# Swapping side chains on a nanobody against a HicB-like antitoxin

The target is a HicB-like antitoxin domain-containing protein from Pannonibacter.

Target sequence: MIRYVAFLHQDEGPGYGISFPDFPGCISAGDTLDEAIQMGTEALGFHTEVMREYGEVIPAPRDLDAILADESLAEWREGATFTHVPLIMDKGA

Starting nanobody, numbered sequentially along the chain: EVQLVESGGGLVQPGGSLRLSCAASGFLFALFLMSWVRQAPGKGLEWIGRIDILGNTDYNPSLKSLVTISRDNSKNTLYLQMNSLRAEDTATYYCATPKEYSPSELDYDYWGQGTTVTVSS

Modelled complex:
């Protein structure tokens, strides 16, 4: 099962944001940590489905060690909690 | 290259409604979360809300009953519907999009130039 690193940030309000360093712009949110992860999992699946429809190459997942070592991501990962989110493919795909 | 262009602003009477548009180009609009932000004259930026790629919306609690955000990915266009407008809704309205998440609801990588709404009798 292919998994991508996700960043979880607590909003200035009560909610949580989820984003993916391997997929700039793939951002979702939830009122709780669990909801944010659930919404992020759905967003990742949709994001990659749209990429395939546009003929875009889906990037290989970077592992957490590579993400933490990448200085270009330092500002983005600041204050984040990290998790792994599976890419869930629609069975009709 | 990335361009966001707001339109639909103008003069409206109190109690009126207005729909703003944000035309996007230079990127795959369908793959990006989009937000609306406004700035009243002499005031700071105020977050209105956002819509993710799945169509899920999240709003500033103080504005939630007055605004609706929608998107049409086939037209690369983001919308803001505003109802029951008041003088305090006079502001420049911006659409914006992030490449990366920020805990600040006002920190975006790309911004439009804004469209001005004036609510006055």
């Amino acid at each position: 099962m292919i998994r991508y690193v996700a960043f979880l940030h607590q909003d200035e309000g009560p909610g949580y944001g989820i984003s993916f360093p391997d997929f700039p712009g793939c951002i979702s949110a939830g009122d709780t940590l669990d909801e944010a992860i659930q919404m992020g999992t759905e967003a990742l699946g949709f994001h990659t489905e749209v990429m395939r429809e546009y003929g875009e190459v889906i990037p290989a997942p970077r592992d957490l060690d590579a993400i933490l070592a990448d200085e270009s991501l330092a500002e983005w990962r600041e204050g984040a909690t990290f998790t792994h989110v599976p890419l869930i493919m629609d069975k009709g795909a | 290259e990335v361009q966001l262009v707001e339109s639909g602003g103008g003069l409206v009477q109190p109690g009126g409604s207005l729909r703003l548009s944000c035309a996007a180009s230079g990127f795959l609009f369908a793959l990006f979360l989009m937000s609306w932000v406004r700035q009243a004259p002499g005031k700071g930026l105020e977050w209105i809300g956002r819509i993710d790629i799945l169509g899920n919306t999240d709003y500033n609690p103080s504005l939630k009953s007055l605004v609706t955000i929608s998107r049409d990915n086939s037209k690369n266009t983001l919308y803001l519907q505003m109802n029951s407008l008041r003088a305090e809704d006079t502001a420049t309205y911006y659409c914006a999009t992030p490449k990366e998440y920020s805990p600040s609801e006002l920190d975006y990588d790309y911004w439009g130039q804004g469209t001005t709404v004036t609510v006055s009798s």

All structures and binding outcomes here are computed predictions, and none has been measured.

Variant 1. If the binder's Ile53 to Val is introduced in CDR2, the predicted verdict for binding is little change. Valine is one carbon smaller, but neither version can be placed reliably on the target, so there are no contacts to compare. The starting design remains the parent, the design that receives the next swap.

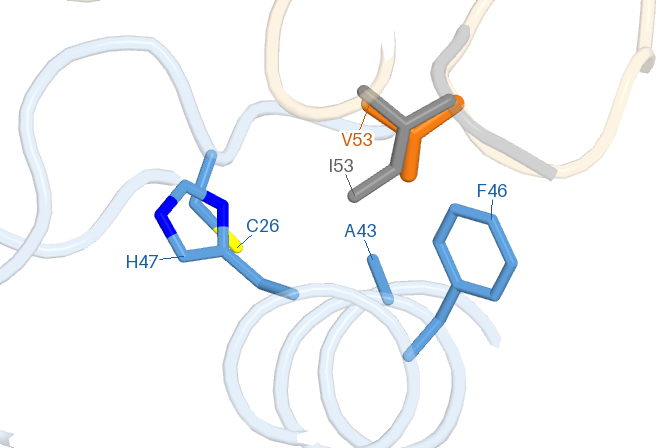
Ile53 to Val, with the old side chain gray, the new one orange, and target residues Cys26, Ala43, Phe46 and His47 blue. Each close-up shows one of several predicted models, with close polar atoms joined by dashes; the discussion ignores those that don't recur across predictions.

Variant 2. Against the target, Tyr101 to Gln in CDR3 makes for a worse predicted binder. An aromatic ring gives way to a flexible amide, which may mean less surface to bury, though both poses are too uncertain to tell. The parent stays.

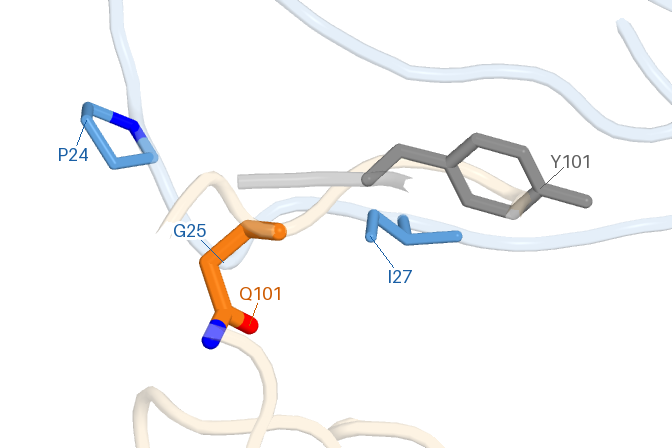
Tyr101 to Gln near target Pro24, Gly25 and Ile27, with the old binder laid onto the new pose.

Variant 3. The binder is changed by Phe32 to Thr in CDR1, and what follows is weaker predicted binding. A large hydrophobic ring becomes a small polar group. With no dependable pose, the loss cannot be traced to a contact. Phe32 is kept.

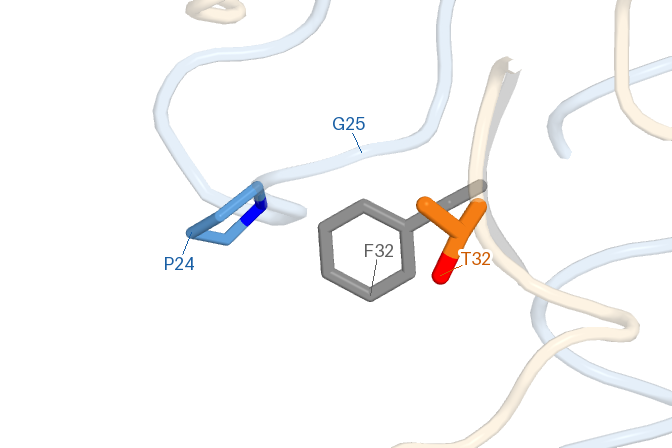
Phe32 to Thr beside target Pro24 and Gly25.

Variant 4. If Ile53 to Thr is introduced, binding is expected to stay about the same. Threonine keeps the branched shape at this CDR2 position and adds a hydroxyl. The binder's placement remains unsettled, and the swap is not adopted.

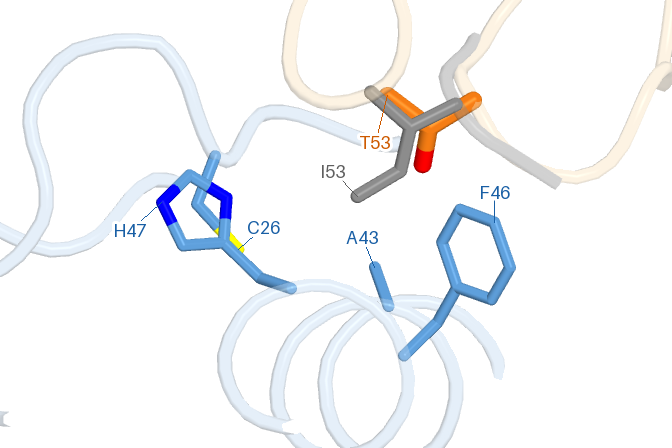
Ile53 to Thr near target Cys26, Ala43, Phe46 and His47.

Variant 5. Pro103 to Tyr in CDR3 makes for a poorer binder in the prediction. Proline restricts the backbone, so replacing it may loosen the loop, but there are no trustworthy contacts to check that against. The parent stands.

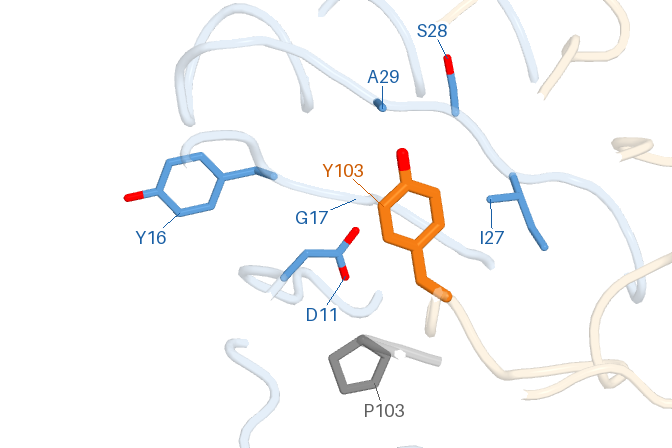
Pro103 to Tyr near target Asp11, Tyr16, Gly17 and Ile27, with the old binder laid onto the new pose.

Variant 6. CDR3 is changed by Glu105 to Arg, and predicted binding improves. Where the parent has no reliable pose, this variant has one: Arg105 forms a salt bridge with target Asp11, and its backbone hydrogen bonds to target Glu12. A positive side chain probably suits this acidic loop better than a negative one. This becomes the parent.

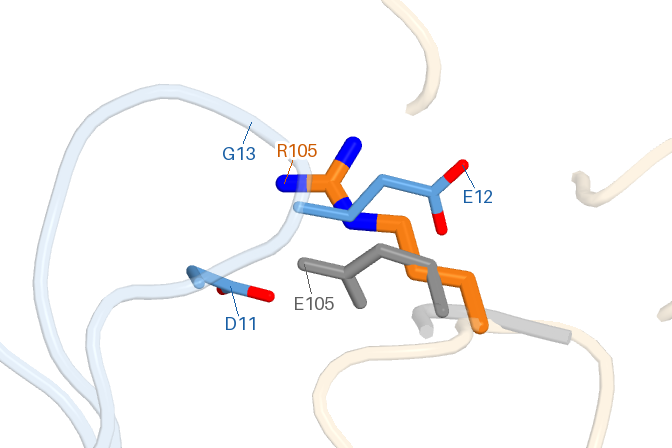
Glu105 to Arg beside target Asp11, Glu12 and Gly13.

Variant 7. If Pro103 to His is introduced, the computed verdict is impairment. In the parent, Pro103 shares a backbone-to-backbone hydrogen bond with target Glu12. With histidine, the whole pose becomes uncertain again. As with tyrosine, the loop may miss proline's stiffness, and the swap is dropped.

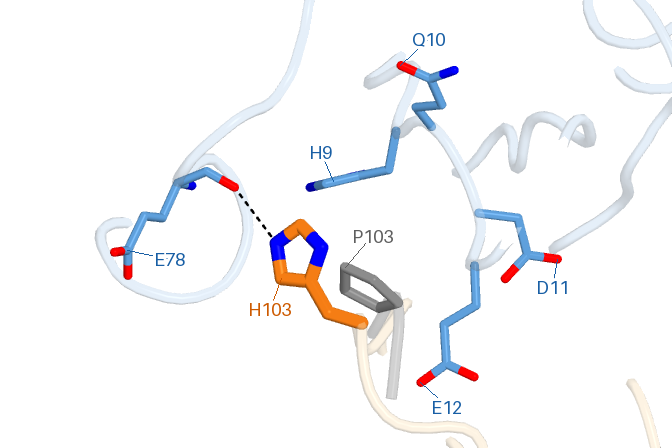
Pro103 to His near target His9, Asp11, Glu12 and Glu78.

Variant 8. Against the target, Pro98 to Ser at the base of CDR3 makes for a far better predicted binder. Pro98 rests against target Ile27, whereas serine only grazes Gly25 and Ile27. The gains appear elsewhere: the binder's Arg105 now lies against target Asp11 and hydrogen bonds to the backbone of target Pro14, although binder Ile53 loses touch with target Cys26. Removing this proline plausibly lets the loop settle into a better position. Ser98 is carried forward with Arg105.

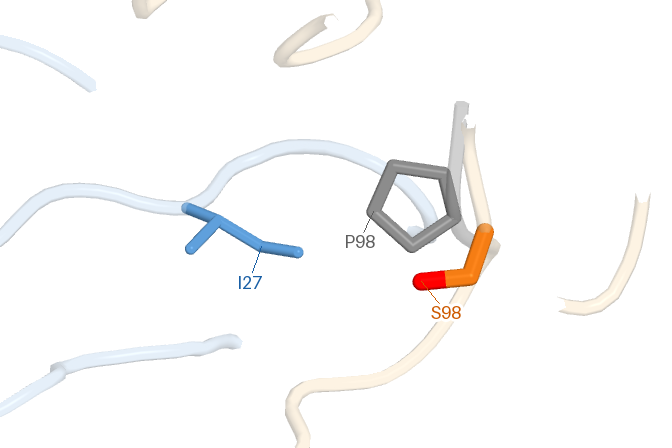
Pro98 to Ser beside target Ile27.

Variant 9. The binder is changed by Arg105 to Ser, and modelled binding suffers. Short, neutral serine finds no lasting partner, giving up the salt bridge and packing with target Asp11 and the hydrogen bond to target Pro14. The backbone bond between binder Pro103 and target Glu12 also goes, suggesting that arginine anchors this stretch of CDR3. Arg105 stays.

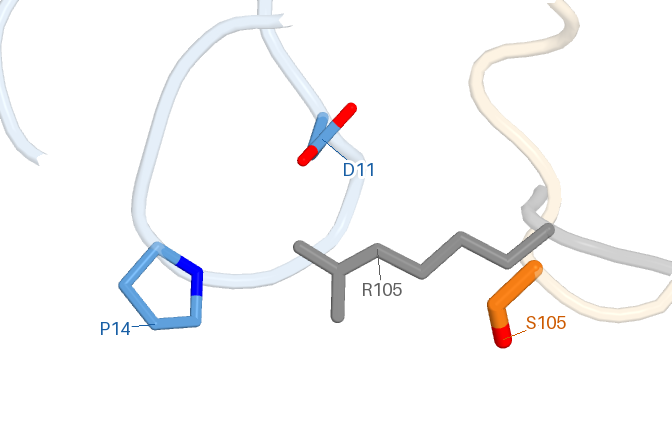
Arg105 to Ser near target Asp11 and Pro14.

Variant 10. If Ile53 to Val is introduced on the current parent, predicted binding hardly moves. Isoleucine sits against Ala43, Phe46 and His47 on a target helix. Valine keeps Ala43 and Phe46, so the extra reach to His47 seems to matter little. The parent is unchanged.

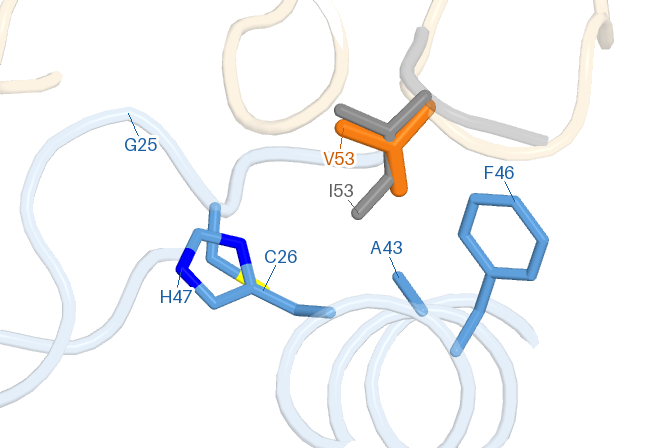
Ile53 to Val among target Gly25, Cys26, Ala43, Phe46 and His47.

Variant 11. Leu31 to Tyr in CDR1 makes for a far worse predicted binder. Both side chains press against target His47, Val50 and Met51, and tyrosine even adds a hydrogen bond to the backbone of Met51. The contacts do not explain the drop, though tyrosine may be too long to sit comfortably on this helix. Leu31 is retained.

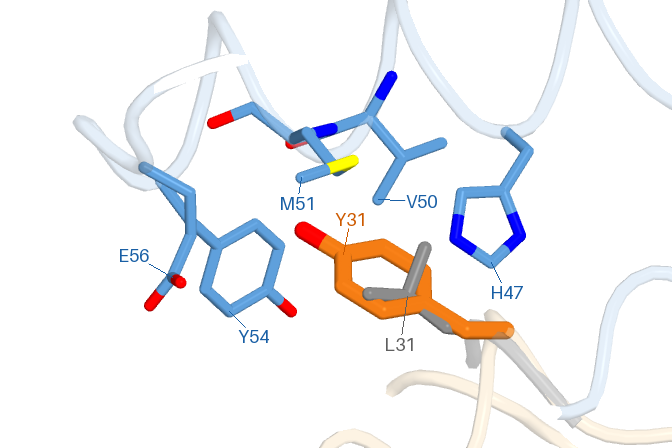
Leu31 to Tyr near target His47, Val50, Met51, Tyr54 and Glu56.

Variant 12. CDR3 is changed by Ser104 to Arg, and the expected result is weaker binding. Like serine, the new arginine only brushes target Glu12, forming no salt bridge. Meanwhile its neighbour Arg105 loses its packing against target Asp11 and its hydrogen bond to target Pro14. A second bulky positive residue appears to disturb the first, and the parent stays.

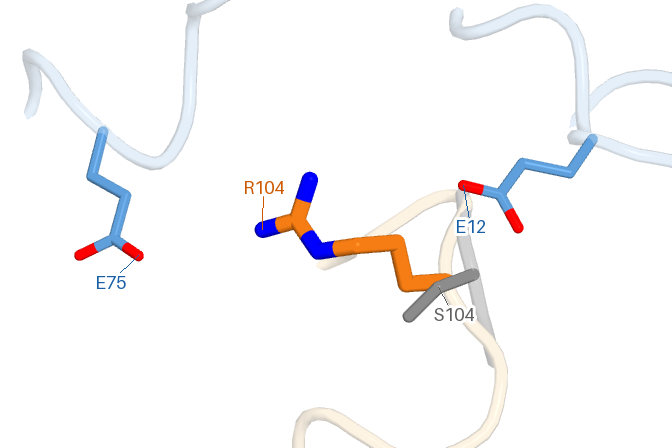
Ser104 to Arg with target Glu12 and Glu75.

Variant 13. If Pro103 to His is introduced now that Ser98 is present, the predicted verdict is severe impairment. Proline leans on target His9 and makes the backbone bond with Glu12. Histidine touches target His9 and Glu78, hydrogen bonding to the former and to the backbone of the latter, but gives up the Glu12 bond. Binder Arg105 trades its Asp11 packing and Pro14 bond for a hydrogen bond from its backbone to target Glu12, and binder Asp58 ends up near the similarly charged target Asp11. The new bonds apparently cannot pay for this rearrangement, so Pro103 stays.

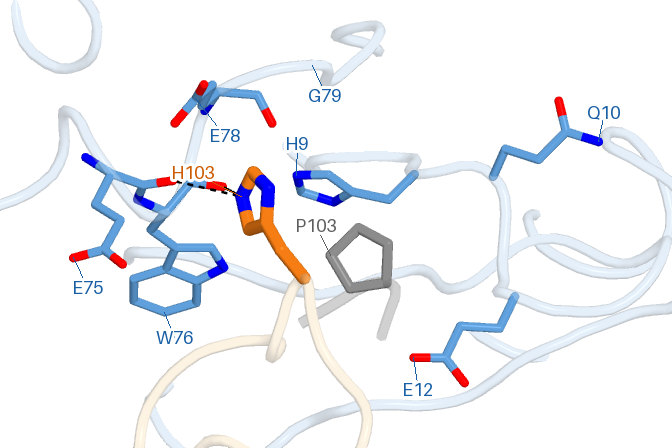
Pro103 to His among target His9, Glu12, Trp76 and Glu78.

Variant 14. Against the target, Leu31 to Met makes for a worse binder in the model. Methionine still meets target His47, Val50 and Met51, and its backbone gains a hydrogen bond to His47. The contacts give no clear cause, but a longer, more flexible chain may fit less well than compact leucine. The swap is set aside.

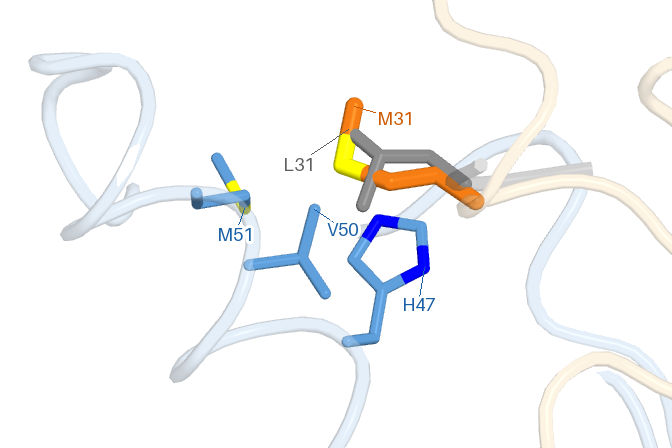
Leu31 to Met beside target His47, Val50 and Met51.

Variant 15. The binder is changed by Leu31 to His, with essentially no net effect on predicted binding. Histidine keeps target His47 and Val50 but lets go of Met51, and binder Leu28 parts from target Glu56. Since histidine is shorter than tyrosine or methionine, length may matter more here than strict hydrophobicity. The parent keeps leucine.

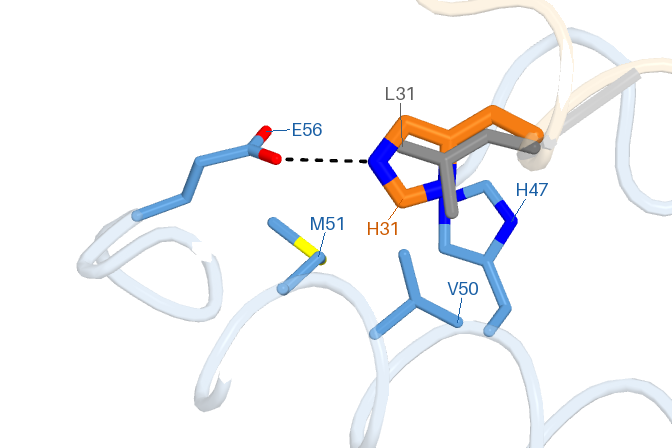
Leu31 to His near target His47, Val50, Met51 and Glu56.

Variant 16. If Glu100 to Gly is introduced in CDR3, the computed verdict is improvement. Glutamate lies against target Trp76 but holds its negative charge close to target Glu75. Glycine only skims target Ser19, Ile27 and Trp76, while over in CDR1, Ala30 gains contact with target Tyr54. Shedding both repulsion and bulk may let the binder seat itself better. Gly100 joins the parent.

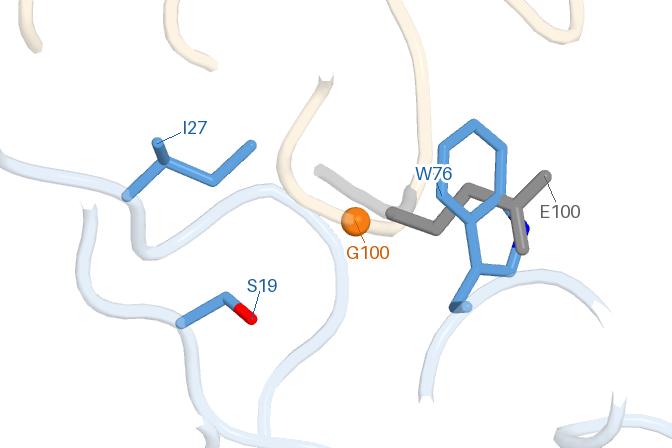
Glu100 to Gly near target Ser19, Ile27 and Trp76.

Variant 17. Gly100 to Arg makes for a weaker predicted binder. Arginine reaches what glycine cannot, lying along target Glu75 and Trp76 and forming a salt bridge with Glu75. Yet binder Ala30 loses target Tyr54 again. Long side chains of either charge trail glycine, which suggests that small size or backbone freedom counts for more here than charge pairing. Gly100 stays.

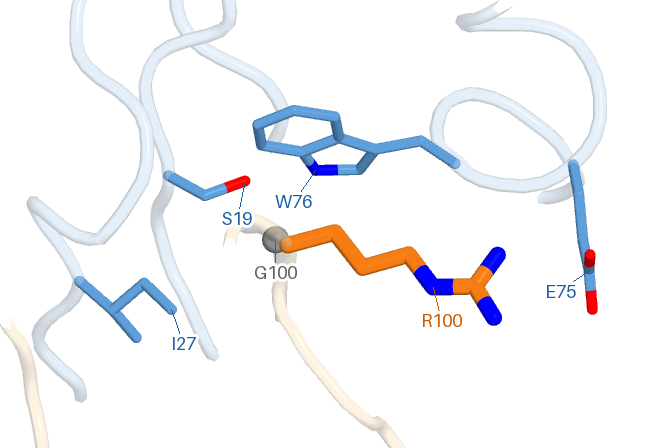
Gly100 to Arg with target Ser19, Ile27, Glu75 and Trp76.

Variant 18. CDR2 is changed by Leu54 to Ile, and predicted binding comes out about level. Both isomers rest on Glu42 and Phe46 of the target helix, so the position of the branch seems unimportant. The parent is kept.

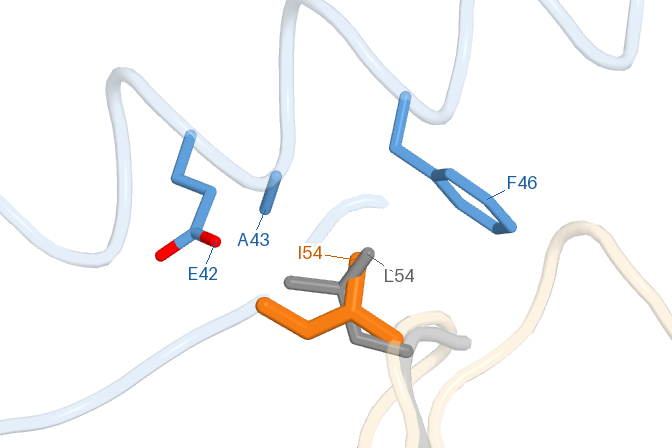
Leu54 to Ile beside target Glu42, Ala43 and Phe46.

The best design overall is variant 16, which combines Pro98 to Ser, Glu100 to Gly and Glu105 to Arg. It is predicted to bind far better than the starting nanobody, and its interface is modelled with confidence.

Final sequence: EVQLVESGGGLVQPGGSLRLSCAASGFLFALFLMSWVRQAPGKGLEWIGRIDILGNTDYNPSLKSLVTISRDNSKNTLYLQMNSLRAEDTATYYCATSKGYSPSRLDYDYWGQGTTVTVSS

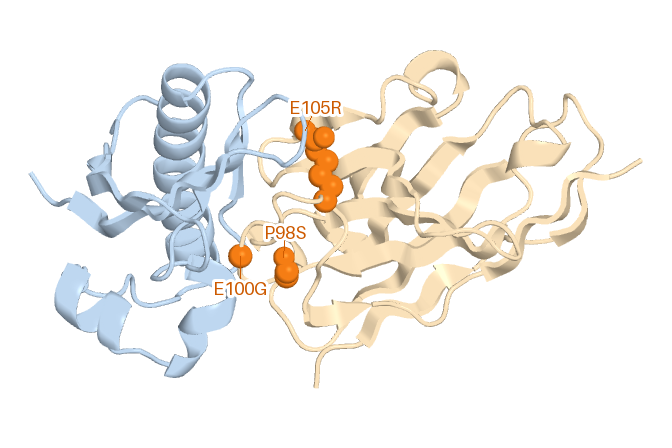
The final complex, with the target pale blue, the binder pale orange, and side chains that differ from the start as orange spheres.

At the target's acidic loop, the predictions favor a well-placed positive charge next to a stiff turn. The binder's Arg105 pairs with target Asp11, while Pro103 sits against target His9 and Asp11 and bonds to the backbone of Glu12. Between them, serine at 104 does better than arginine. Aromatic Tyr101 covers target His9, Asp11, Gly17 and Ile27 and hydrogen bonds to Asp11. At binder positions 98 and 100, small residues are favored despite making little contact themselves.

In the middle of the modelled site, the binder's Leu33 and Lys99 make backbone hydrogen bonds with target Gly25, and the ring of binder Phe32 lies over target Pro24 and Gly25. Along the target helix, compact, mostly hydrophobic side chains serve well: binder Leu31 meets His47, Val50 and Met51, binder Ile53 and Leu54 share Phe46, and binder Leu28 and Ala30 share Tyr54. His31, Val53 and Ile54 are each tolerated in the binder.

The predictions argue against longer side chains at binder position 31, glutamate or serine at 105, proline at 98, long charged residues at 100 and arginine at 104. They also favor keeping Phe32, Tyr101 and Pro103. An added hydrogen bond or salt bridge is no guarantee of better predicted binding, especially when it costs contacts elsewhere.